The target is a DUF488 domain-containing protein from Agricanvirus.

Target sequence: MNVWTLQIARWKLAKERNIAFLDTTVKSAKEYAFLAPTWKMVMEHKQGSLSDTGYTQLYYELLRARYRENRQPFLKLFHDFADQDIAVACFCTPGHFCHRHLLVDILRAIAVSEHIPFCYKGELTLGEHVT

Starting binder sequence: MSEEEKKDDLEDYNFIKDRLEGRLDTYDKKVKNSKSEEEIDLAYESVLDFIEDLKNLAVELGLSEKSKKRLYKMFAKVIDYFSKLYKKVLKRFQ

Computed backbone of the complex, before any changes:
């Protein structure tokens, strides 16, 4: 499975390159809400009561717990996009702390555990299509 | 505005509109099904924060003033609806 990270404002890059756009935000995710952080941890981080390190630990624990409870949504994701690149999207500007990068780490770990090929392709930007 | 610029503007406008409309039922259920004052406050705050992110997205995408005005009218209607719903549901806990 090939995965990109994407800022939602750059959504047209995914469309233009036939990369599947996956909204993984707590705010607007639908099918992929099982990948989203909780609203509580997003607000606590925004308010400054939760550090980047604390957020990282909570998000990993959250997704690990969801995977242990039910692996099928994760396996379905890998199956559905075996032949199409995906972009995991959130609102944060490039270079800022964001769960989309943590999600890549989690998806990689699950893919290794399930013996599924995985490649992180990078942040989807205008420079990516030139090469 | 050129024809290409108008097409880009419409695509960005529809992208934002679709994000909002696609979540309205979810937020409506969250507010209506809240079981405490804390849950209703969090649900309502999540709506307001979502609208704020969509406003920021409209600016970042460089939407025309006409398209921003149309979206802001829609956002105002959504905020008004959820403000009234919040007050109604909150009374059940008083």
């Amino acid at each position: 499975m090939n995965v990109w990270t994407l800022q939602i404002a750059r959504w047209k890059l995914a469309k233009e390159r036939n990369i599947a756009f996956l909204d993984t935000t707590v705010k607007s995710a639908k099918e992929y809400a099982f990948l989203a952080p909780t609203w509580k941890m997003v607000m606590e981080h925004k308010q400054g009561s939760l550090s980047d390190t604390g957020y990282t630990q909570l998000y990993y624990e959250l997704l690990r717990a969801r995977y242990r409870e039910n692996r099928q949504p994760f396996l379905k994701l890998f199956h559905d996009f075996a032949d199409q690149d995906i972009a995991v999207a959130c609102f944060c500007t490039p270079g800022h702390f964001c769960h989309r990068h943590l999600l890549v780490d989690i998806l990689r770990a699950i893919a290794v555990s399930e013996h599924i090929p995985f490649c992180y392709k990078g942040e989807l930007t205008l420079g990516e299509h030139v090469t | 505005m050129s024809e290409e610029e108008k097409k880009d503007d419409l695509e960005d406008y529809n992208f934002i509109k679709d994000r909002l409309e696609g979540r309205l039922d979810t937020y409506d259920k969250k507010v209506k099904n809240s079981k405490s004052e804390e849950e209703i406050d969090l649900a309502y705050e999540s709506v307001l924060d979502f609208i704020e992110d969509l406003k920021n997205l409209a600016v970042e995408l460089g939407l025309s003033e006409k398209s921003k005005k149309r979206l802001y009218k829609m956002f105002a209607k959504v905020i008004d609806y959820f403000s009234k719903l919040y007050k109604k549901v909150l009374k059940r806990f008083q």

All structures and outcomes here are computed predictions, and none has been measured.

In the first trial, swapping D12W/F15Q/F50Y/E60N into the starting design is predicted to impair binding severely. Beforehand, binder Asp12 hydrogen-bonds to target Trp11 and forms a salt bridge with target Lys12, while Glu60 hydrogen-bonds to target Gln7. Binder Phe15 rests against the target's Ile8, Trp11 and Phe21, and Phe50 against its Lys27 and Ser28. The variant cannot be placed reliably, so its contacts are unknown. Lost charge pairing and nonpolar packing are plausible causes, and the starting design remains the running best.

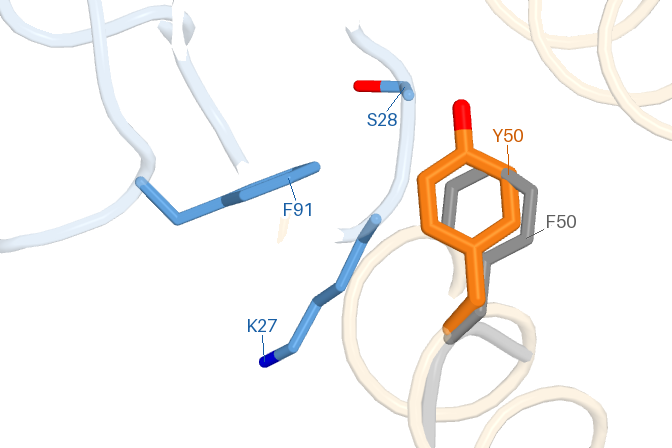
F50Y near target Lys27, Ser28 and Phe91, with the variant laid onto the earlier pose, the old side chain gray, the new one orange and target residues blue. Each close-up shows one of several predicted models, with close polar atoms joined by dashes; a bond that most other predictions lack is treated as absent in the text.

With L61V, predicted affinity is about the same as in the running best. Leucine and valine both touch target Ala9 from this spot in the binder's second helix, so the smaller side chain seems sufficient. Leu61 stays.

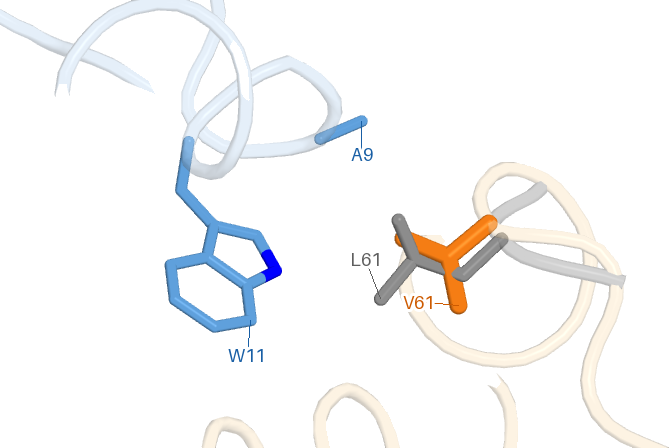
L61V beside target Ala9 and Trp11.

Adding R19K/E45D to the binder should make binding tighter. In the first helix, Lys19 preserves arginine's salt bridge to target Asp23 but leans on target Ile8 instead of Phe21. Asp45 grazes target Trp39 and Met43, where glutamate had no steady contact. Binder Glu38 also gains a salt bridge to target Lys40, and Leu42 a backbone hydrogen bond to target Trp39. The benefit may come from a small adjustment of the whole fit, and both replacements are carried forward.

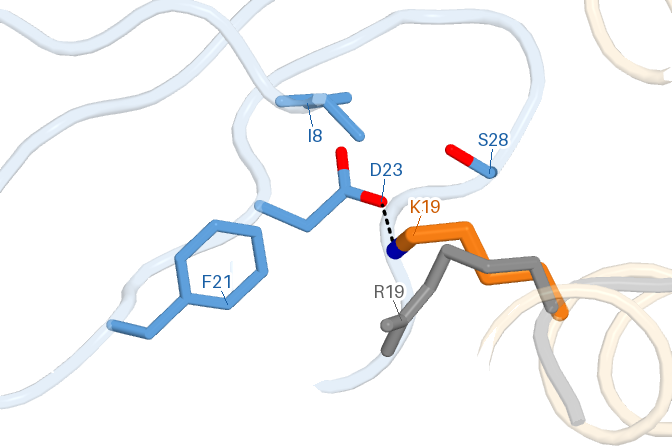
R19K among target Ile8, Phe21, Asp23 and Ser28.

Variant D8Q/E38D/F50L/L54Y has lower computed affinity than the running best. Neutral Gln8 hydrogen-bonds to target Lys12 but cannot keep the salt bridge, and the shorter Asp38 no longer pairs with target Lys40. Leu50 retains target Lys27 but loses Ser28, while Tyr54 meets target Phe91 as leucine did. Binder Arg23 and Tyr27 also lose hydrogen bonds to the target backbone. These losses may add up, and the set is dropped.

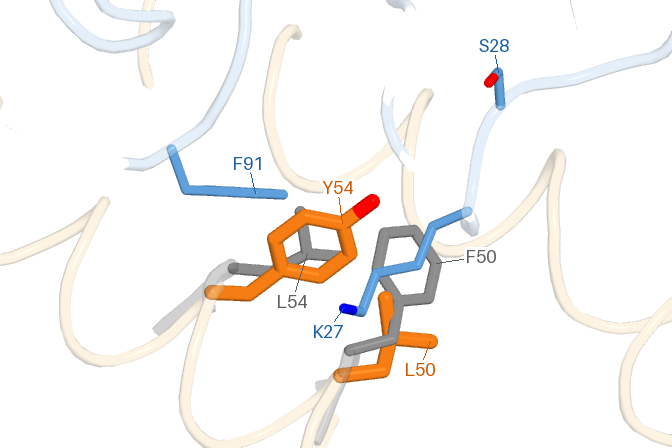
F50L and L54Y near target Lys27, Ser28 and Phe91.

L57I against the running best is roughly a tie in predicted binding. In the second helix, Ile57 keeps leucine's contact with target Ala9 and trades target Ile8 for Phe91, while binder Leu61 slips off Ala9. The nonpolar contacts are rearranged without evident gain, so leucine stays.

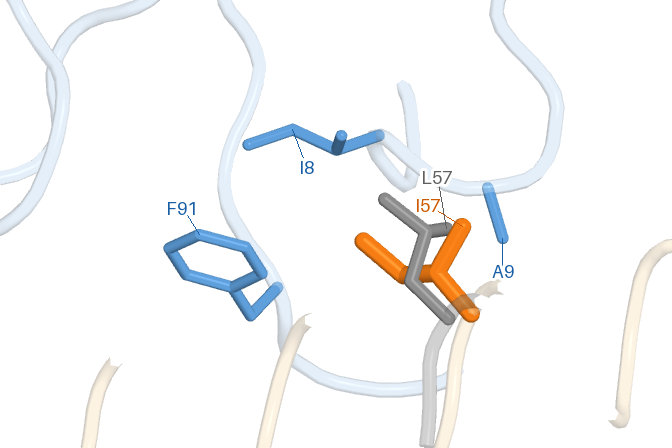
L57I among target Ile8, Ala9 and Phe91.

The L57V variant's predicted affinity rises above the running best. Valine also sits against target Ala9 and Phe91 and gives up Ile8, while binder Lys19 loses target Ile8 and Leu61 loses target Ala9. Since isoleucine has the same partners, the contacts do not explain the gain, though a smaller side chain may fit more comfortably. Val57 is carried forward.

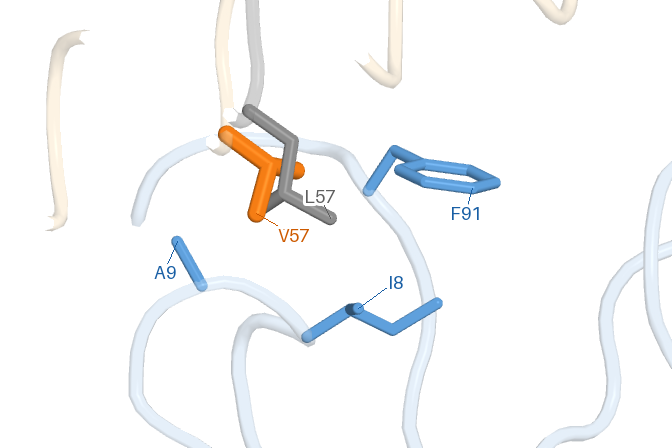
L57V among target Ile8, Ala9 and Phe91.

Swapped into the running best, D12N/R23M/L42E/S46H sharply impairs modelled binding. Asn12 keeps the hydrogen bond to target Trp11 but lacks the charge to pair with target Lys12. Binder Arg23 had hydrogen-bonded to the target backbone at Val26, Lys27 and Ala29, whereas methionine finds no steady partner. Glu42 and His46 still touch target Trp39, though the backbone hydrogen bond from position 42 disappears, and a carboxylate may suit that ring less than leucine does. No single replacement can be blamed, and none is kept.

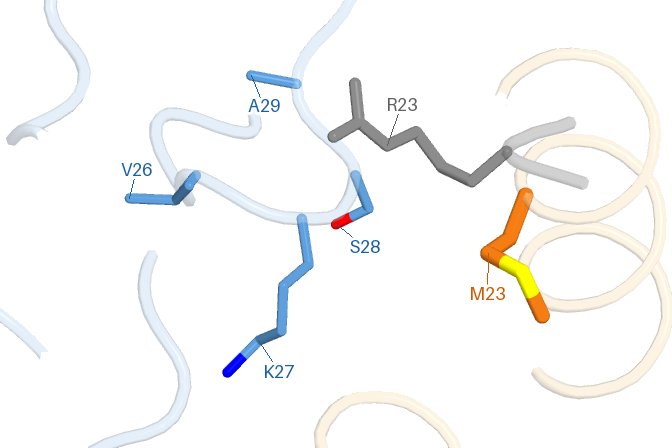
R23M beside target Val26, Lys27, Ser28 and Ala29.

With T26D/K30F/S46G/E60Q, predicted affinity improves over the running best. Binder Phe30 lies against target Trp39, where lysine made no steady contact, and binder Tyr27 now joins it. Gly46 only brushes the ring that serine had touched. Asp26, like threonine, has no steady partner, and Gln60 keeps glutamate's contacts with target Gln7 and Ala9. Aromatic packing around Trp39, perhaps given room by glycine, is a plausible but untested explanation. All four are carried forward.

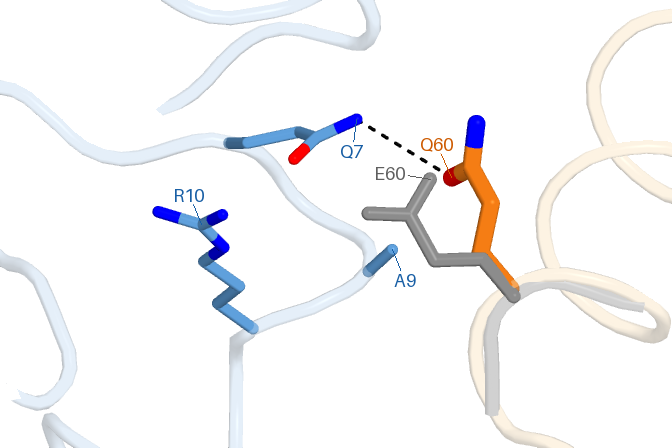
E60Q near target Gln7, Ala9 and Arg10.

Adding K19R/F50L should make binding much weaker. Arg19 keeps the salt bridge to target Asp23 but moves from target Phe21 to Ser28. Leu50 holds target Lys27 and Phe91 but again loses Ser28. Farther away, binder Tyr27 and Phe30 both come off target Trp39, suggesting that the changes disturb how the helices sit. Lys19 and Phe50 stay.

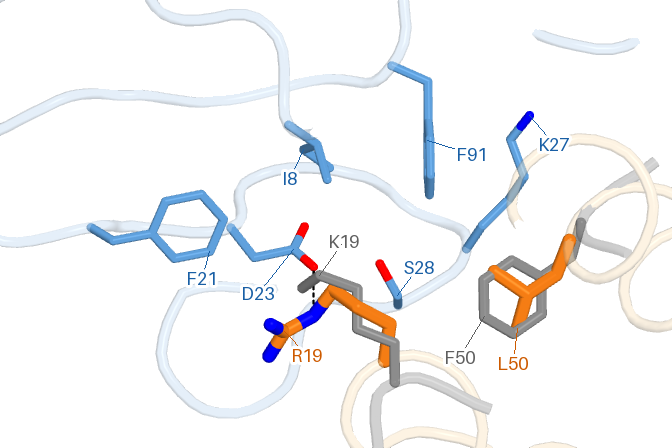
K19R and F50L with target Ile8, Phe21, Asp23, Lys27, Ser28 and Phe91.

Variant R23S shows increased computed affinity relative to the running best. Serine gives up arginine's hydrogen bonds to the target backbone and only skims target Lys27 and Ser28. In exchange, binder Asp26 forms a salt bridge with target Lys30, and binder Tyr27 settles against target Lys27. Removing a long, positive side chain may let the first helix nestle against this lysine-bearing loop. The earlier methionine was bulkier than serine and came with other replacements, so its own effect is unknown. Ser23 is carried forward.

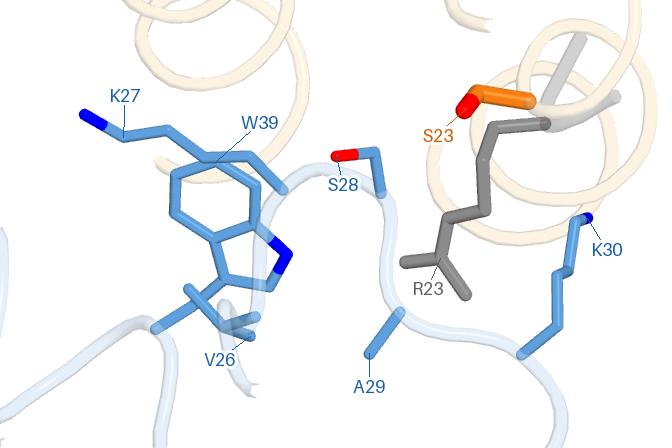
R23S with target Val26, Lys27, Ser28, Ala29, Lys30 and Trp39.

G22Y and the running best come out about even in predicted binding. Binder position 22 hydrogen-bonds to target Lys30 through its backbone, which either residue can do. The added ring finds no new partner, and glycine stays.

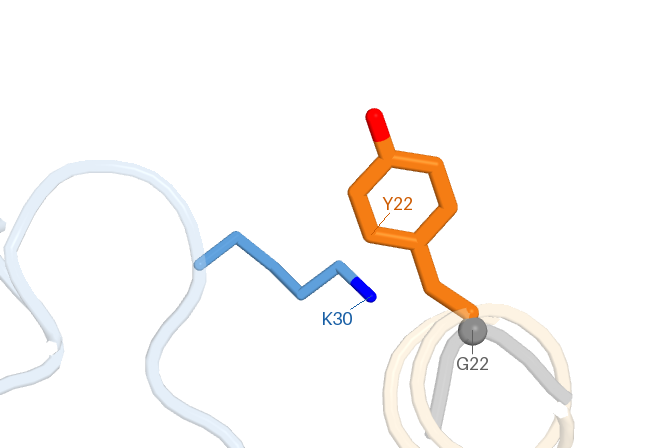
G22Y beside target Lys30.

The Q60S variant's affinity probably stays level with the running best. The short serine loses glutamine's hydrogen bond to target Gln7 and only grazes target Ala9. These contacts near the end of the second helix therefore seem to contribute little. Gln60 stays.

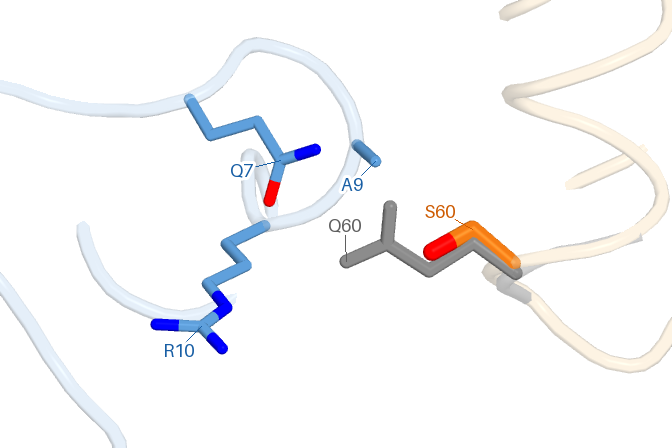
Q60S near target Gln7, Ala9 and Arg10.

Swapped into the running best, D26E does not appreciably alter predicted binding. The longer glutamate keeps the charge but loses aspartate's salt bridge to target Lys30. That bridge appears dispensable, so it is unlikely to explain the R23S gain alone. Asp26 stays.

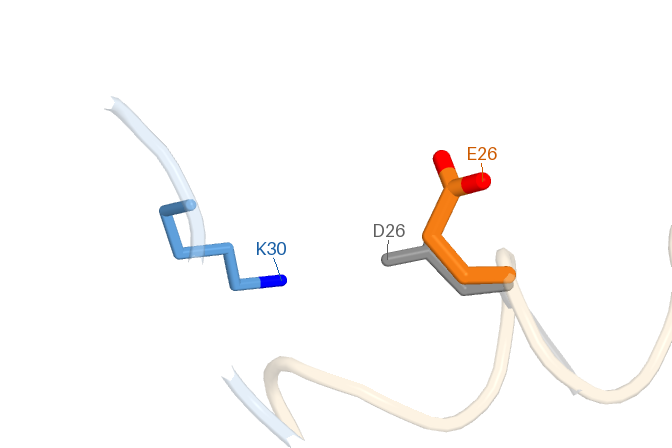
D26E beside target Lys30.

With D45Y/Q60E, computed affinity holds at about the level of the running best. Tyr45 skims target Met43 just as aspartate does, and Glu60 keeps glutamine's contacts with target Gln7 and Ala9. Elsewhere, binder Glu38 pairs with target Lys40, while Leu42 loses target Trp39 and Asp49 loses target Met43. Both replaced positions look tolerant, and the pair is not adopted.

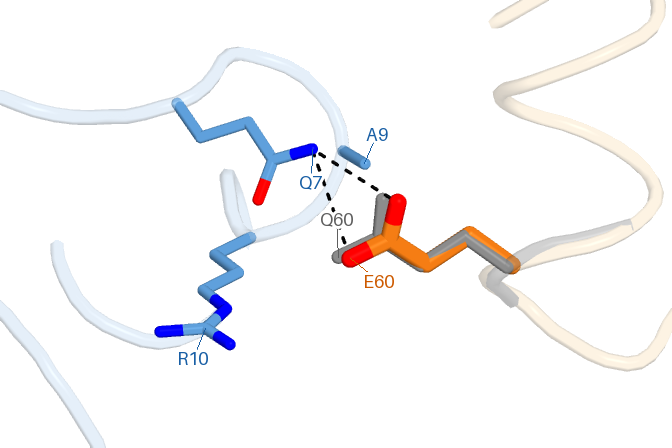
Q60E near target Gln7, Ala9 and Arg10.

Adding D12S/K19Y/F30V/V57F is expected to make binding far weaker. The replacements remove the charges that pair binder Asp12 with target Lys12 and binder Lys19 with target Asp23. They also shrink the side chain resting on target Trp39 and put a large ring where valine fits against target Ala9 and Phe91. Any of these could matter, but the variant's placement is too uncertain to reveal new contacts. The set is dropped.

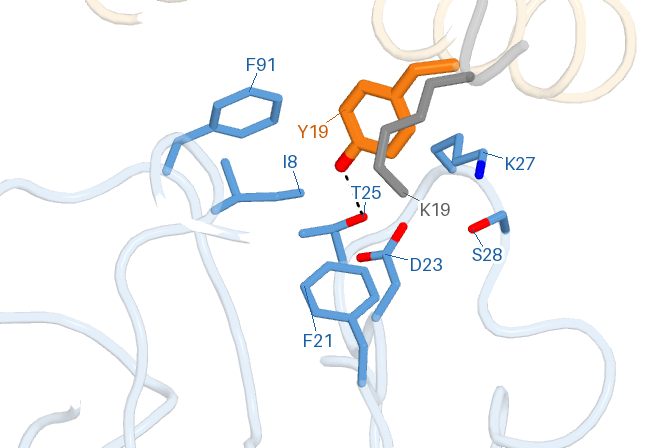
K19Y with target Ile8, Phe21, Asp23, Thr25, Lys27, Ser28 and Phe91.

Variant D8E roughly matches the running best in predicted affinity. Glu8 keeps the backbone hydrogen bond to target Lys12 but loses the salt bridge. Binder Glu11 and Asp12 pair with the same lysine, which may make the loss easy to absorb. Asp8 stays.

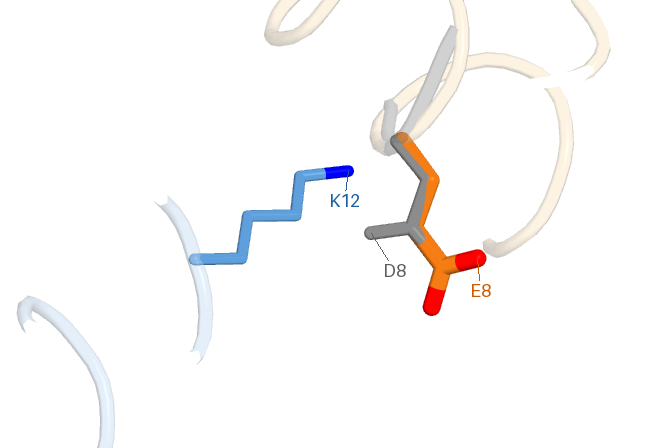
D8E beside target Lys12.

For F15L/Y27L against the running best, the predicted advantage goes to the running best. Phe15 spans target Ile8, Trp11 and Phe21, whereas leucine reaches only Trp11. Leu27 still touches target Trp39 but loses tyrosine's packing against target Lys27 and, having no hydroxyl, its hydrogen bond to that residue's backbone. Binder Ser23 picks up a bond to the same backbone, apparently without making up the difference. At least one ring seems to matter, and both stay.

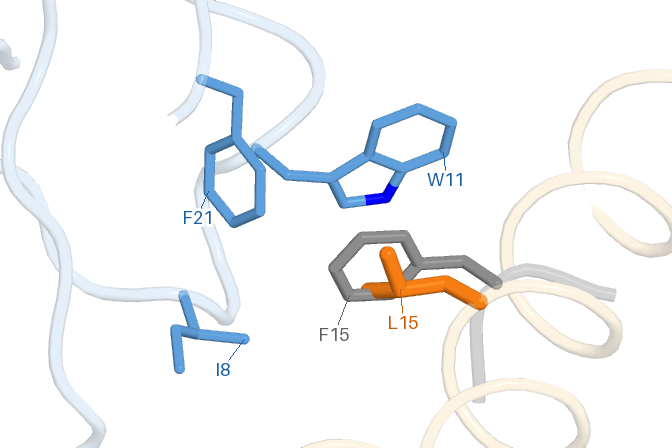
F15L among target Ile8, Trp11 and Phe21.

The overall best design carries R19K/R23S/T26D/K30F/E45D/S46G/L57V/E60Q. It is predicted to bind far better than the starting design, and its interface is modelled with confidence.

Final binder sequence: MSEEEKKDDLEDYNFIKDKLEGSLDDYDKFVKNSKSEEEIDLAYDGVLDFIEDLKNVAVQLGLSEKSKKRLYKMFAKVIDYFSKLYKKVLKRFQ

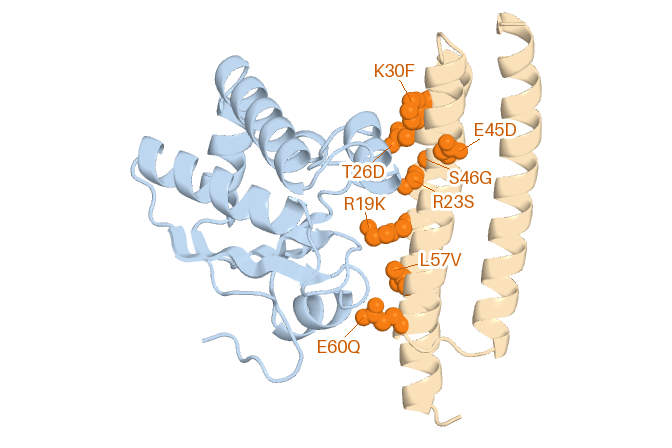
The whole final complex, with the target pale blue, the binder pale orange and the side chains that differ from the start as orange spheres.

For this target, the predictions favor aromatic and nonpolar packing flanked by complementary charges. On the binder's first helix, that means Phe15 against target Ile8, Trp11 and Phe21, with Tyr27 and Phe30 against target Trp39. On the second, Leu42 also meets Trp39, while Phe50, Leu54 and Val57 gather around target Phe91. Acidic binder residues face the target's lysines: Asp8, Glu11 and Asp12 at Lys12, and Asp49 and Asp53 at Lys27. Binder Lys19 supplies the opposite charge for target Asp23.

The clearest single-replacement evidence favors small side chains at two binder positions, serine at 23 and valine at 57. Positions 8, 22, 26, 45, 60 and 61 tolerate some variation. The predictions argue against removing the charge of Asp12 or replacing Phe15 or Phe50, since every variant that does so fares worse, although each also carries other replacements.